A binder for this site on the ribosomal protein S18 acetylase RimI from Actinomycetes has to deal with two kinds of chemistry at once. Loops and strands crowded with aspartate and glutamate lie next to tryptophan and proline rings. Carboxylates are costly to pull out of water without a polar partner, whereas rings gain from being covered.

Target sequence: MTFALVPFTVDRAALVAGWVRSADEADLWCSRAEHPFPAEVVAGWSTQDDVAAYLLLDAGRAVGYGEVWSDDEEDEAELARLLVAPGERGRGVGKALTRALAARAGFDDVFLRVRPDNAAALATYRAAGFADVAPELQAEWNAPQPRPYTWLRWTGTP

Starting minibinder, 90 residues: LKLILSVLEEYKGIPIFASFIRKAKDFIEKQEKNMSPELKEKIEEEAGKVRNPATMAKVYHTVFVLLSAEGFAVTRATAQNAEKLKKKLQ

A model of the two together, with the target as the first chain:
């Protein structure tokens, strides 16, 4: 398998939106409930200066999507809104996507947040090289959030 | 989103709000076309509650919670700084 991470372009928004199979999946992915998922929502995410969106290609075929949110003032990045194409799930694409995004982030400090009940995503991130942040940081970082998350940090080690 | 942008402009000269104002204005202006009419109305309603620095900090925090709930990209540090500012001015 030959994975390559390339910049997302808005002409690919409909493809990525089409990977969302249900309102519940939209909720787990990005805290929305639309189904069919609107392509214009995906297209709009990349318009923010600090958001860099990517596609993961397998031999030229798009198999994954994810974002790097950069914070230059805090010298850190966040991985966000990772999604694997439905037919590509269960073959290590999520791990490859996660690792590729972490490598592209450009900061030593890379974090992500995930719904605590999203066991599949948690397993994928831990297998990719993310570890839970300390419990006191979990509490501190969740204080301003609209819902609790599990926060993980990149260890730099697969 | 005229009212929230006007309020942000009014407060940009206060040092404790400077980085929040820059980030908030930029975010709102770039994402306005992707906001539902209902979300825009909620944001404008919150903007109308601003009276002083403490209420500005509360409104700012509430606006970012609304944006985060709708799936807009609100970074960890952005949310932490809004929470910290709200607590500092309480």

Structures and outcomes here are computed, so every verdict on binding is a prediction rather than a measurement. At the start, binder helix 2 lies against the target's Gln48, Asp49 and Glu73. The loop after helix 4 crosses target Trp69, and helix 5 meets target Glu76, Trp141 and Pro144. Each candidate is made from and compared with the parent, the best design so far.

The first candidate changes lysine 25 to glutamine and glutamine 80 to arginine. Lys25, in helix 2, has no steady target contact. Gln80, in helix 5, hydrogen bonds to the target's Glu140 backbone and rests against Trp141 and Pro144. The modelled interaction gets stronger, and both replacements are carried forward. Gln25 stays off the target, while Arg80 forms a salt bridge with target Glu74, and binder Ser19 gains a hydrogen bond to target Glu73. These polar contacts may help, but neither replacement can be credited separately.

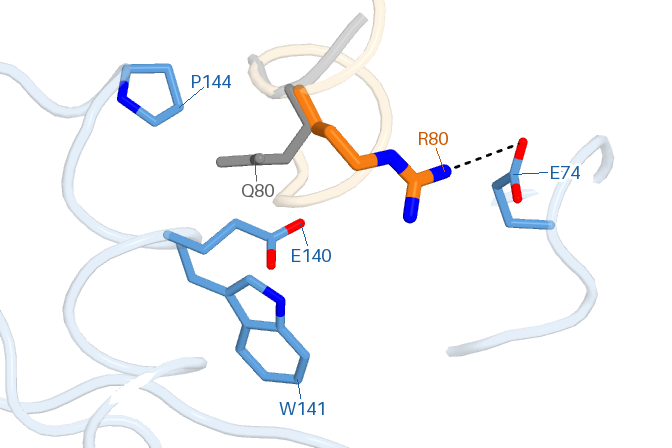
Glutamine 80 to arginine, with the old side chain in gray, the new one in orange and target Glu74, Glu140, Trp141 and Pro144 in blue. Here and below, any dashes link polar atoms that lie close in one sampled model; the text counts only contacts that most of the models share.

Next come glutamine 31 to valine and phenylalanine 72 to isoleucine. From helix 2, Gln31 hydrogen bonds to target Thr47 and the Gly44 backbone, while loop residue Phe72 grazes target Arg32, Trp69 and Arg81. The result is a weaker modelled interaction, and the parent stays. Val31 rests on target Gln48, which Ile72 only brushes, and binder Phe27 loses its contact there. Valine's side chain cannot hydrogen bond, which may let helix 2 shift, although the missing ring at 72 could also matter.

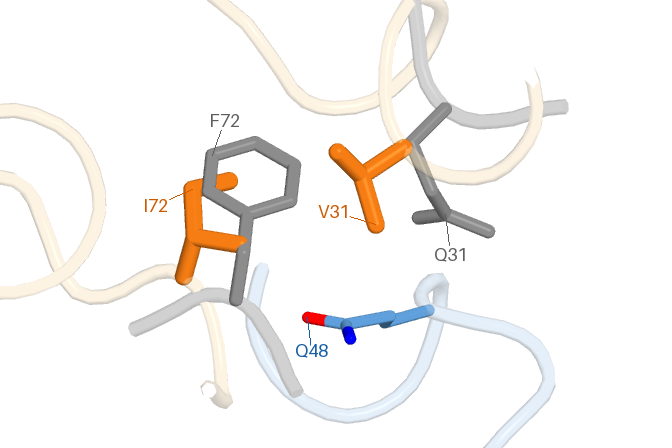
Glutamine 31 to valine and phenylalanine 72 to isoleucine near target Gln48, with the old binder laid onto the new pose.

Another candidate combines phenylalanine 27 to tyrosine, lysine 30 to threonine and valine 74 to alanine. In helix 2, Phe27 leans on target Gln48, and Lys30 contacts target Thr47 and Gln48 while pairing with Asp49. The backbone of loop residue Val74 hydrogen bonds to target Arg113. The modelled interaction gets far weaker, and the replacements are dropped. The binder cannot be placed reliably, so its new contacts are unknown. Losing the lysine's salt bridge is one plausible cost, but any of the three could be responsible.

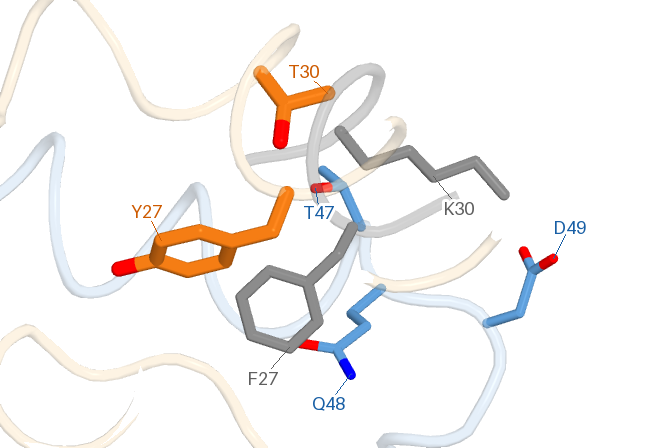
Lysine 30 to threonine and phenylalanine 27 to tyrosine beside target Thr47, Gln48 and Asp49.

In helix 5, alanine 77 to glutamate is paired with alanine 79 to isoleucine. Ala77 sits against target Glu74, and Ala79 against target Pro144. Together they weaken the modelled interaction, and neither is kept. Glu77 lies close to target Glu74 and Glu76, and Ile79 touches target Pro144 and Gln145, while binder Arg22 loses its salt bridge to target Glu73. Like charges may contribute, but so may the added bulk at 79.

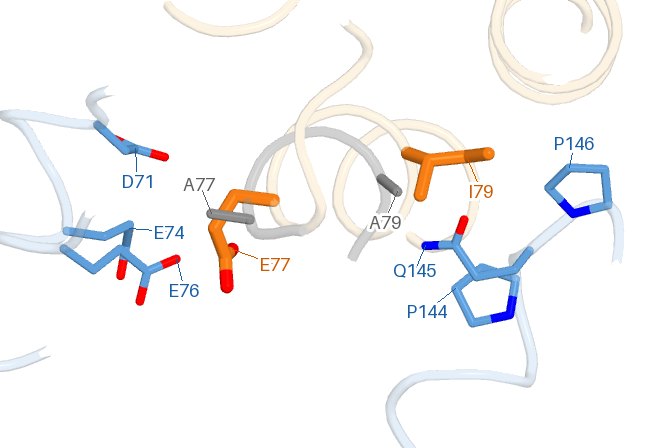
Alanine 77 to glutamate and alanine 79 to isoleucine, with target Asp71, Glu74, Glu76, Pro144 and Gln145.

Phenylalanine 27 to isoleucine, on its own, replaces the helix 2 ring that lies on target Gln48. The modelled interaction strengthens, making this the parent. Ile27 still touches Gln48. Elsewhere, binder Asn81 gains a hydrogen bond to target Glu74, and binder Lys30 loses a backbone hydrogen bond to target Thr47. The smaller, branched side chain may seat the helix more comfortably, though the contacts do not settle this.

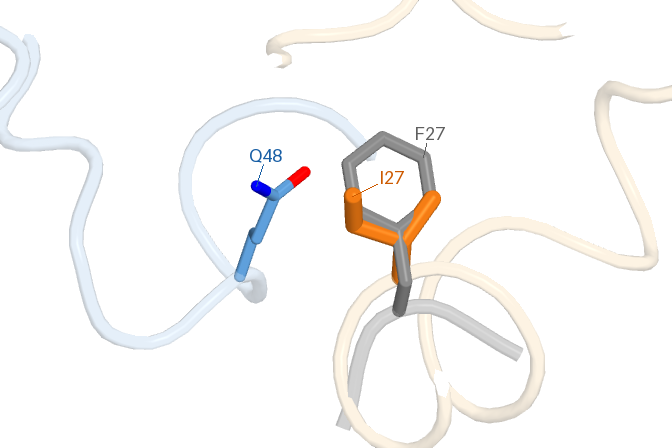
Phenylalanine 27 to isoleucine against target Gln48.

Arginine 80 to glutamine removes the helix 5 side chain that pairs with target Glu74. The modelled interaction is about the same, so the parent keeps arginine. Gln80 returns to the target's Glu140 backbone, Trp141 and Pro144. The two arrangements appear to be of similar value, which cautions against attributing the first candidate's gain to arginine alone.

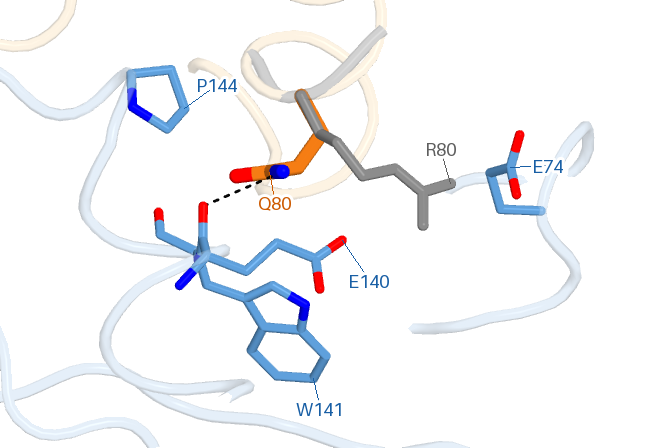
Arginine 80 to glutamine among target Glu74, Glu140, Trp141 and Pro144.

A turn further along helix 5, glutamate 83 to arginine reverses the charge of a residue resting on target Ala143 and Pro144. Little changes in the modelled interaction, and the parent stands. Arg83 touches the same uncharged residues, suggesting that charge matters little here.

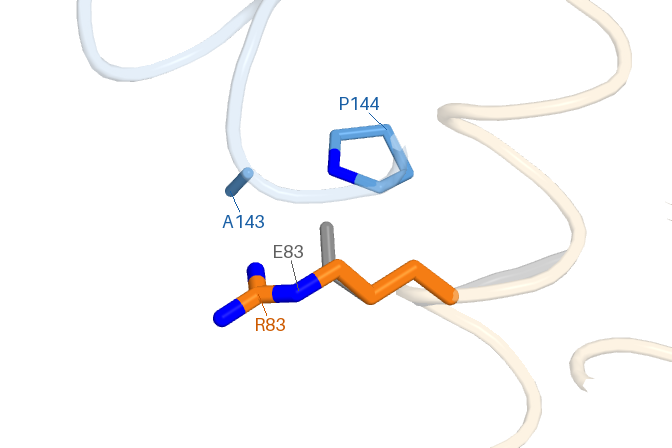
Glutamate 83 to arginine beside target Ala143 and Pro144.

Back in helix 2, a candidate carries arginine 22 to asparagine and lysine 23 to leucine. Arg22 forms a salt bridge with target Glu73, and Lys23 with target Asp71 and Glu73. The modelled interaction becomes much weaker, and the pair is set aside. No trustworthy pose emerges from which to read new contacts. The positive charges probably anchor the helix to this acidic stretch, though their separate shares are unknown.

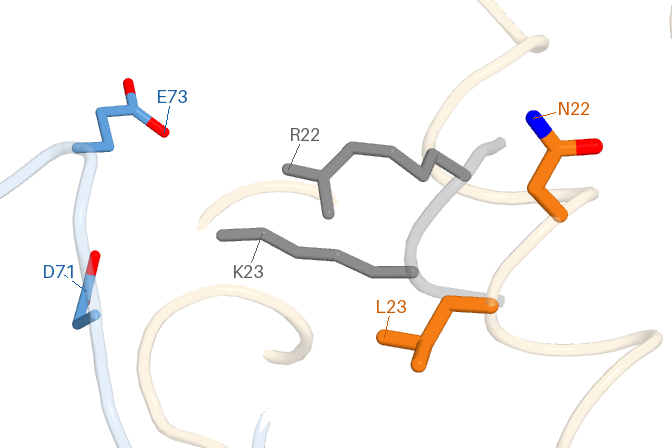
Lysine 23 to leucine and arginine 22 to asparagine, with target Asp71 and Glu73.

Valine 74 to alanine now appears alone, shortening the loop residue whose backbone hydrogen bonds to target Arg113. A far weaker modelled interaction follows, so valine stays. Ala74 retains the backbone bond, while binder His61 loses contact with target Pro144 and binder Gln31 gains contacts with target Trp45 and Gln48. These shifts do not explain so large a loss; perhaps valine's branched side chain holds the loop in shape. This replacement could by itself account for the earlier three-replacement result.

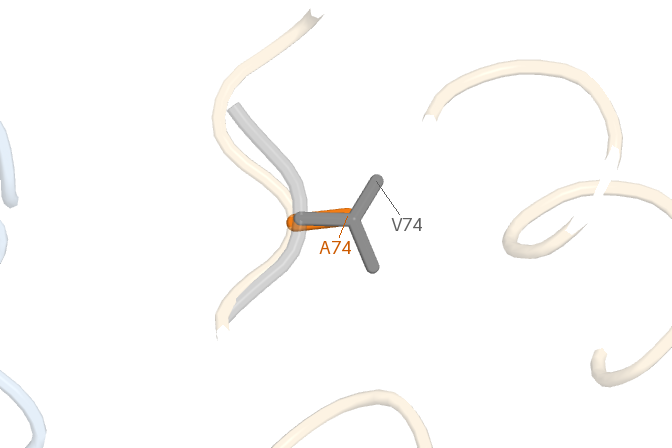
Valine 74 to alanine, with no target residue close enough to be drawn.

The following candidate joins phenylalanine 20 to leucine with arginine 80 to glutamine. Phe20, in helix 2, makes no lasting target contact, and Arg80 pairs with target Glu74. The modelled interaction holds roughly level, and the parent is retained. Leu20 also stays clear of the target, while Gln80 hydrogen bonds to the target's Glu140 and Trp141 backbones and touches Pro144. Since Gln80 alone makes little difference, leucine seems tolerated at 20.

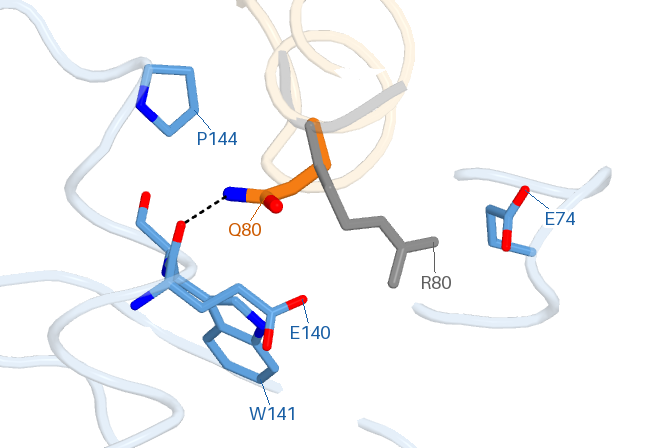
Arginine 80 to glutamine, shown with target Glu74, Glu140, Trp141 and Pro144.

Aspartate 26 to glutamate comes with arginine 80 to histidine. In helix 2, Asp26 touches target Gln48 and hydrogen bonds to the Asp49 backbone, close to the negative charges of Asp49 and Asp50. Binder Arg80 has its salt bridge to target Glu74. There is no clear change in the modelled interaction, and neither replacement is adopted. Glu26 keeps the backbone bond and remains near Asp49's charge, while His80 hydrogen bonds to target Glu140. Each position may simply be trading comparable contacts.

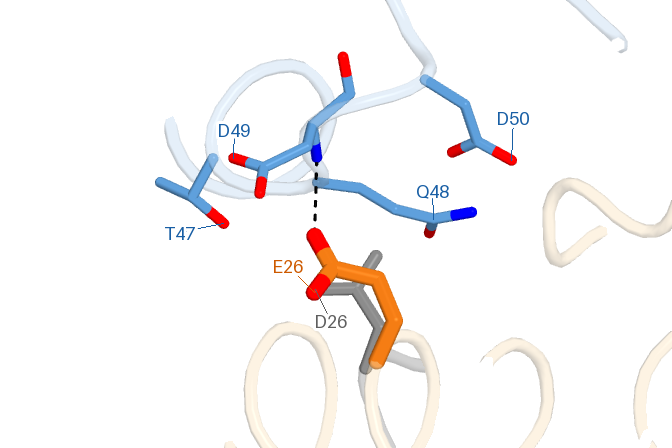
Aspartate 26 to glutamate beside target Thr47, Gln48, Asp49 and Asp50.

Tyrosine 60 to leucine, arginine 80 to glutamine and glutamate 83 to tyrosine are then made together. Tyr60, in helix 4, has no steady target contact, Arg80 pairs with target Glu74, and Glu83 rests on target Ala143 and Pro144. The modelled interaction gets stronger, and all three pass into the parent. Leu60 remains off the interface, Gln80 binds the target's Glu140 backbone and lies on Trp141 and Pro144, and Tyr83 covers target Ala143 and Pro144. Binder Lys84 gains a salt bridge to target Glu140. Aromatic rings often sit well on proline, so Tyr83 is a plausible contributor, but an internal effect of Leu60 cannot be excluded.

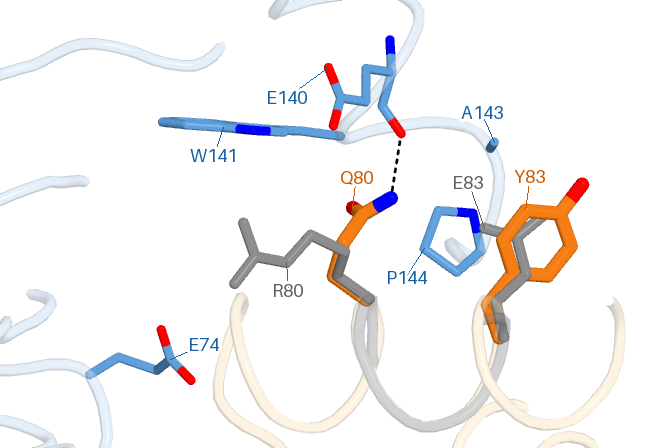
Arginine 80 to glutamine and glutamate 83 to tyrosine, with target Glu74, Glu140, Trp141, Ala143 and Pro144.

The next candidate has valine 65 to alanine in helix 4, with alanine 77 to glutamate and asparagine 81 to histidine in helix 5. Val65 lies on target Pro146, Ala77 touches target Glu74, and Asn81 hydrogen bonds to that same glutamate. The modelled interaction comes out much as before, leaving the parent in place. Ala65 only skims target Pro144 and Pro146, His81 has no steady partner, and Glu77 again sits by target Glu74 and Glu76. The contacts do not explain this tolerance, but it suggests that repulsion at 77 is not decisive by itself.

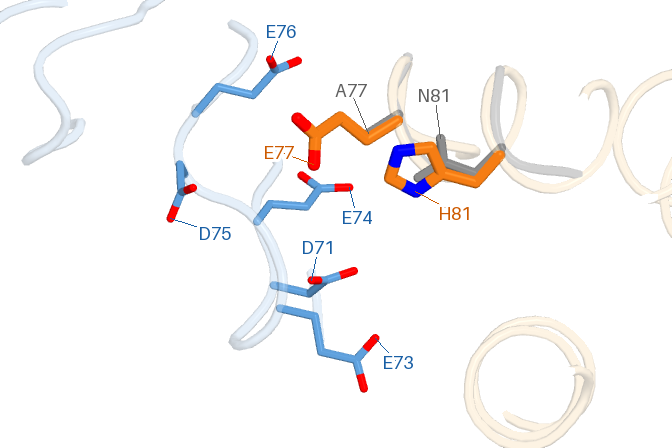
Alanine 77 to glutamate and asparagine 81 to histidine near target Asp71, Glu73, Glu74, Asp75 and Glu76.

Glutamate 70 to arginine is combined with arginine 76 to tryptophan and alanine 77 to glutamine. Glu70, in helix 4, brushes target Cys30, Ser31 and Arg32. In helix 5, Arg76 forms a salt bridge with target Glu76, bonds through its backbone to Glu78 and lies against Trp141 and Trp151. Binder Ala77 touches target Glu74. The modelled interaction weakens, and the candidate is not kept. Arg70 remains peripheral, and Gln77 touches target Glu74 and Glu76. Trp76 keeps the ring contacts and backbone bond and reaches target Phe111, but offers Glu76 only a neutral hydrogen bond. The extra packing may not repay the lost charge pair, although that replacement is not isolated.

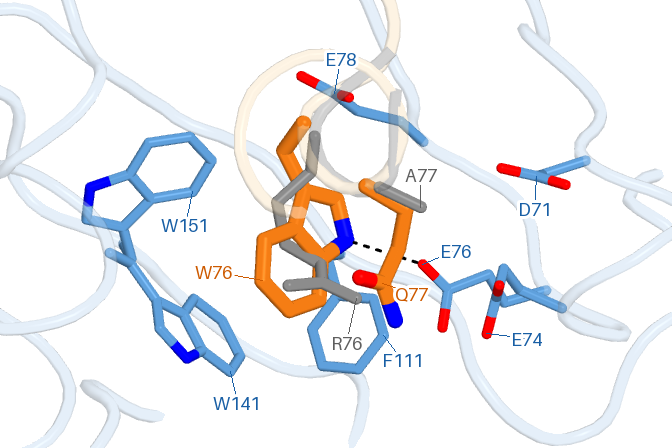
Arginine 76 to tryptophan and alanine 77 to glutamine among target Glu74, Glu76, Glu78, Phe111, Trp141 and Trp151.

Aspartate 26 to asparagine neutralizes the helix 2 residue that bonds to the target's Asp49 backbone near the Asp49 and Asp50 carboxylates. The modelled interaction barely moves, and aspartate stays. Asn26 keeps that bond and adds a hydrogen bond to target Asp50. Any repulsion relieved is apparently small, perhaps because water screens it.

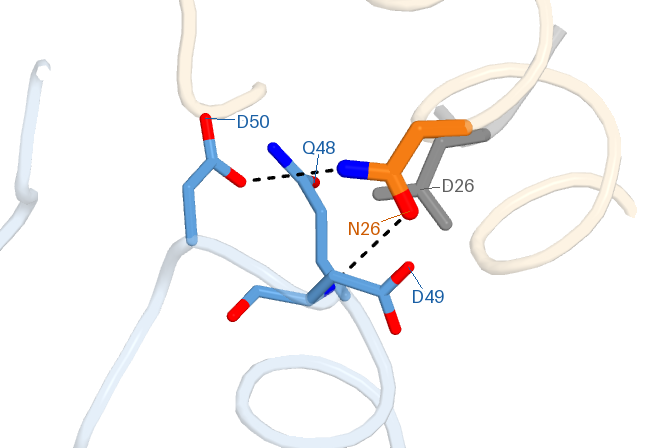
Aspartate 26 to asparagine with target Gln48, Asp49 and Asp50.

Asparagine 34 to serine shortens a residue in the loop after helix 2. Asn34 bonds through its backbone to target Arg32, hydrogen bonds to the target's Glu40 backbone and touches Val41. The modelled interaction is essentially unchanged, and the parent remains. Ser34 keeps only the backbone bond to Arg32, so the asparagine side chain probably adds little.

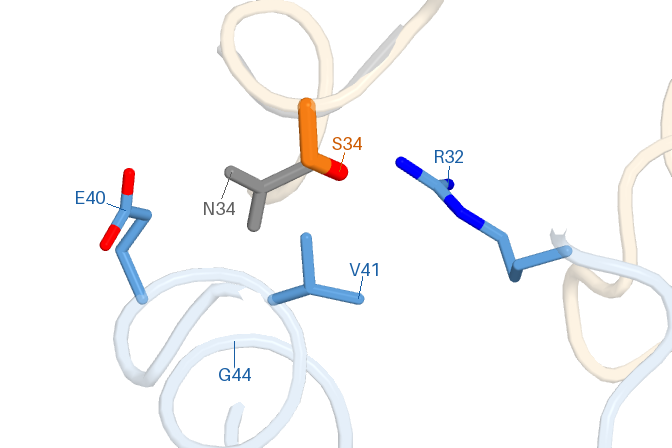
Asparagine 34 to serine near target Arg32, Glu40, Val41 and Gly44.

The best design overall differs from the start by lysine 25 to glutamine, phenylalanine 27 to isoleucine, tyrosine 60 to leucine and glutamate 83 to tyrosine, with position 80 back at glutamine. Its modelled interaction is far stronger than the start's, and its interface is predicted with confidence.

Final sequence: LKLILSVLEEYKGIPIFASFIRKAQDIIEKQEKNMSPELKEKIEEEAGKVRNPATMAKVLHTVFVLLSAEGFAVTRATAQNAYKLKKKLQ

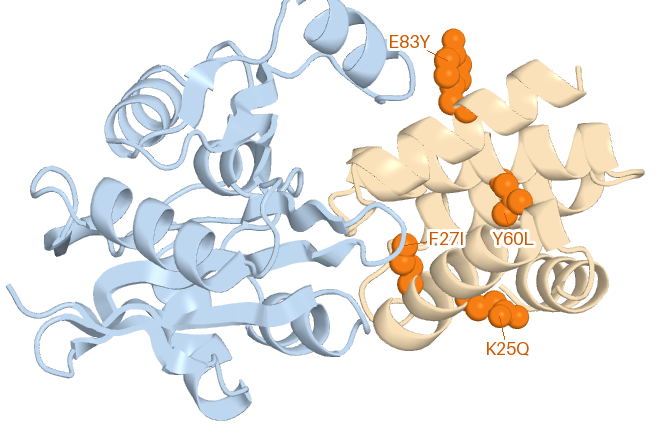
The whole final complex, with the target in pale blue, the binder in pale orange and side chains that differ from the start as orange spheres.

The predictions favor a binder that meets the target's carboxylates with positive charge. The clearest case is binder Arg22 and Lys23 together against target Asp71 and Glu73, with less direct support for binder Arg76 against target Glu76 and the nearby tryptophans. Single replacements favor valine over alanine at binder position 74, by a large margin, and isoleucine over phenylalanine at 27. Tyr83 over target Pro144 is favored in combination with Leu60 and Gln80. Binder positions 26, 34 and 80 accept the polar alternatives tried.

The changes to avoid most, by these predictions, are trimming Val74 and removing both charges at 22 and 23. Smaller predicted losses come with Val31 plus Ile72, with Glu77 plus Ile79, and with the combination that puts tryptophan in place of Arg76.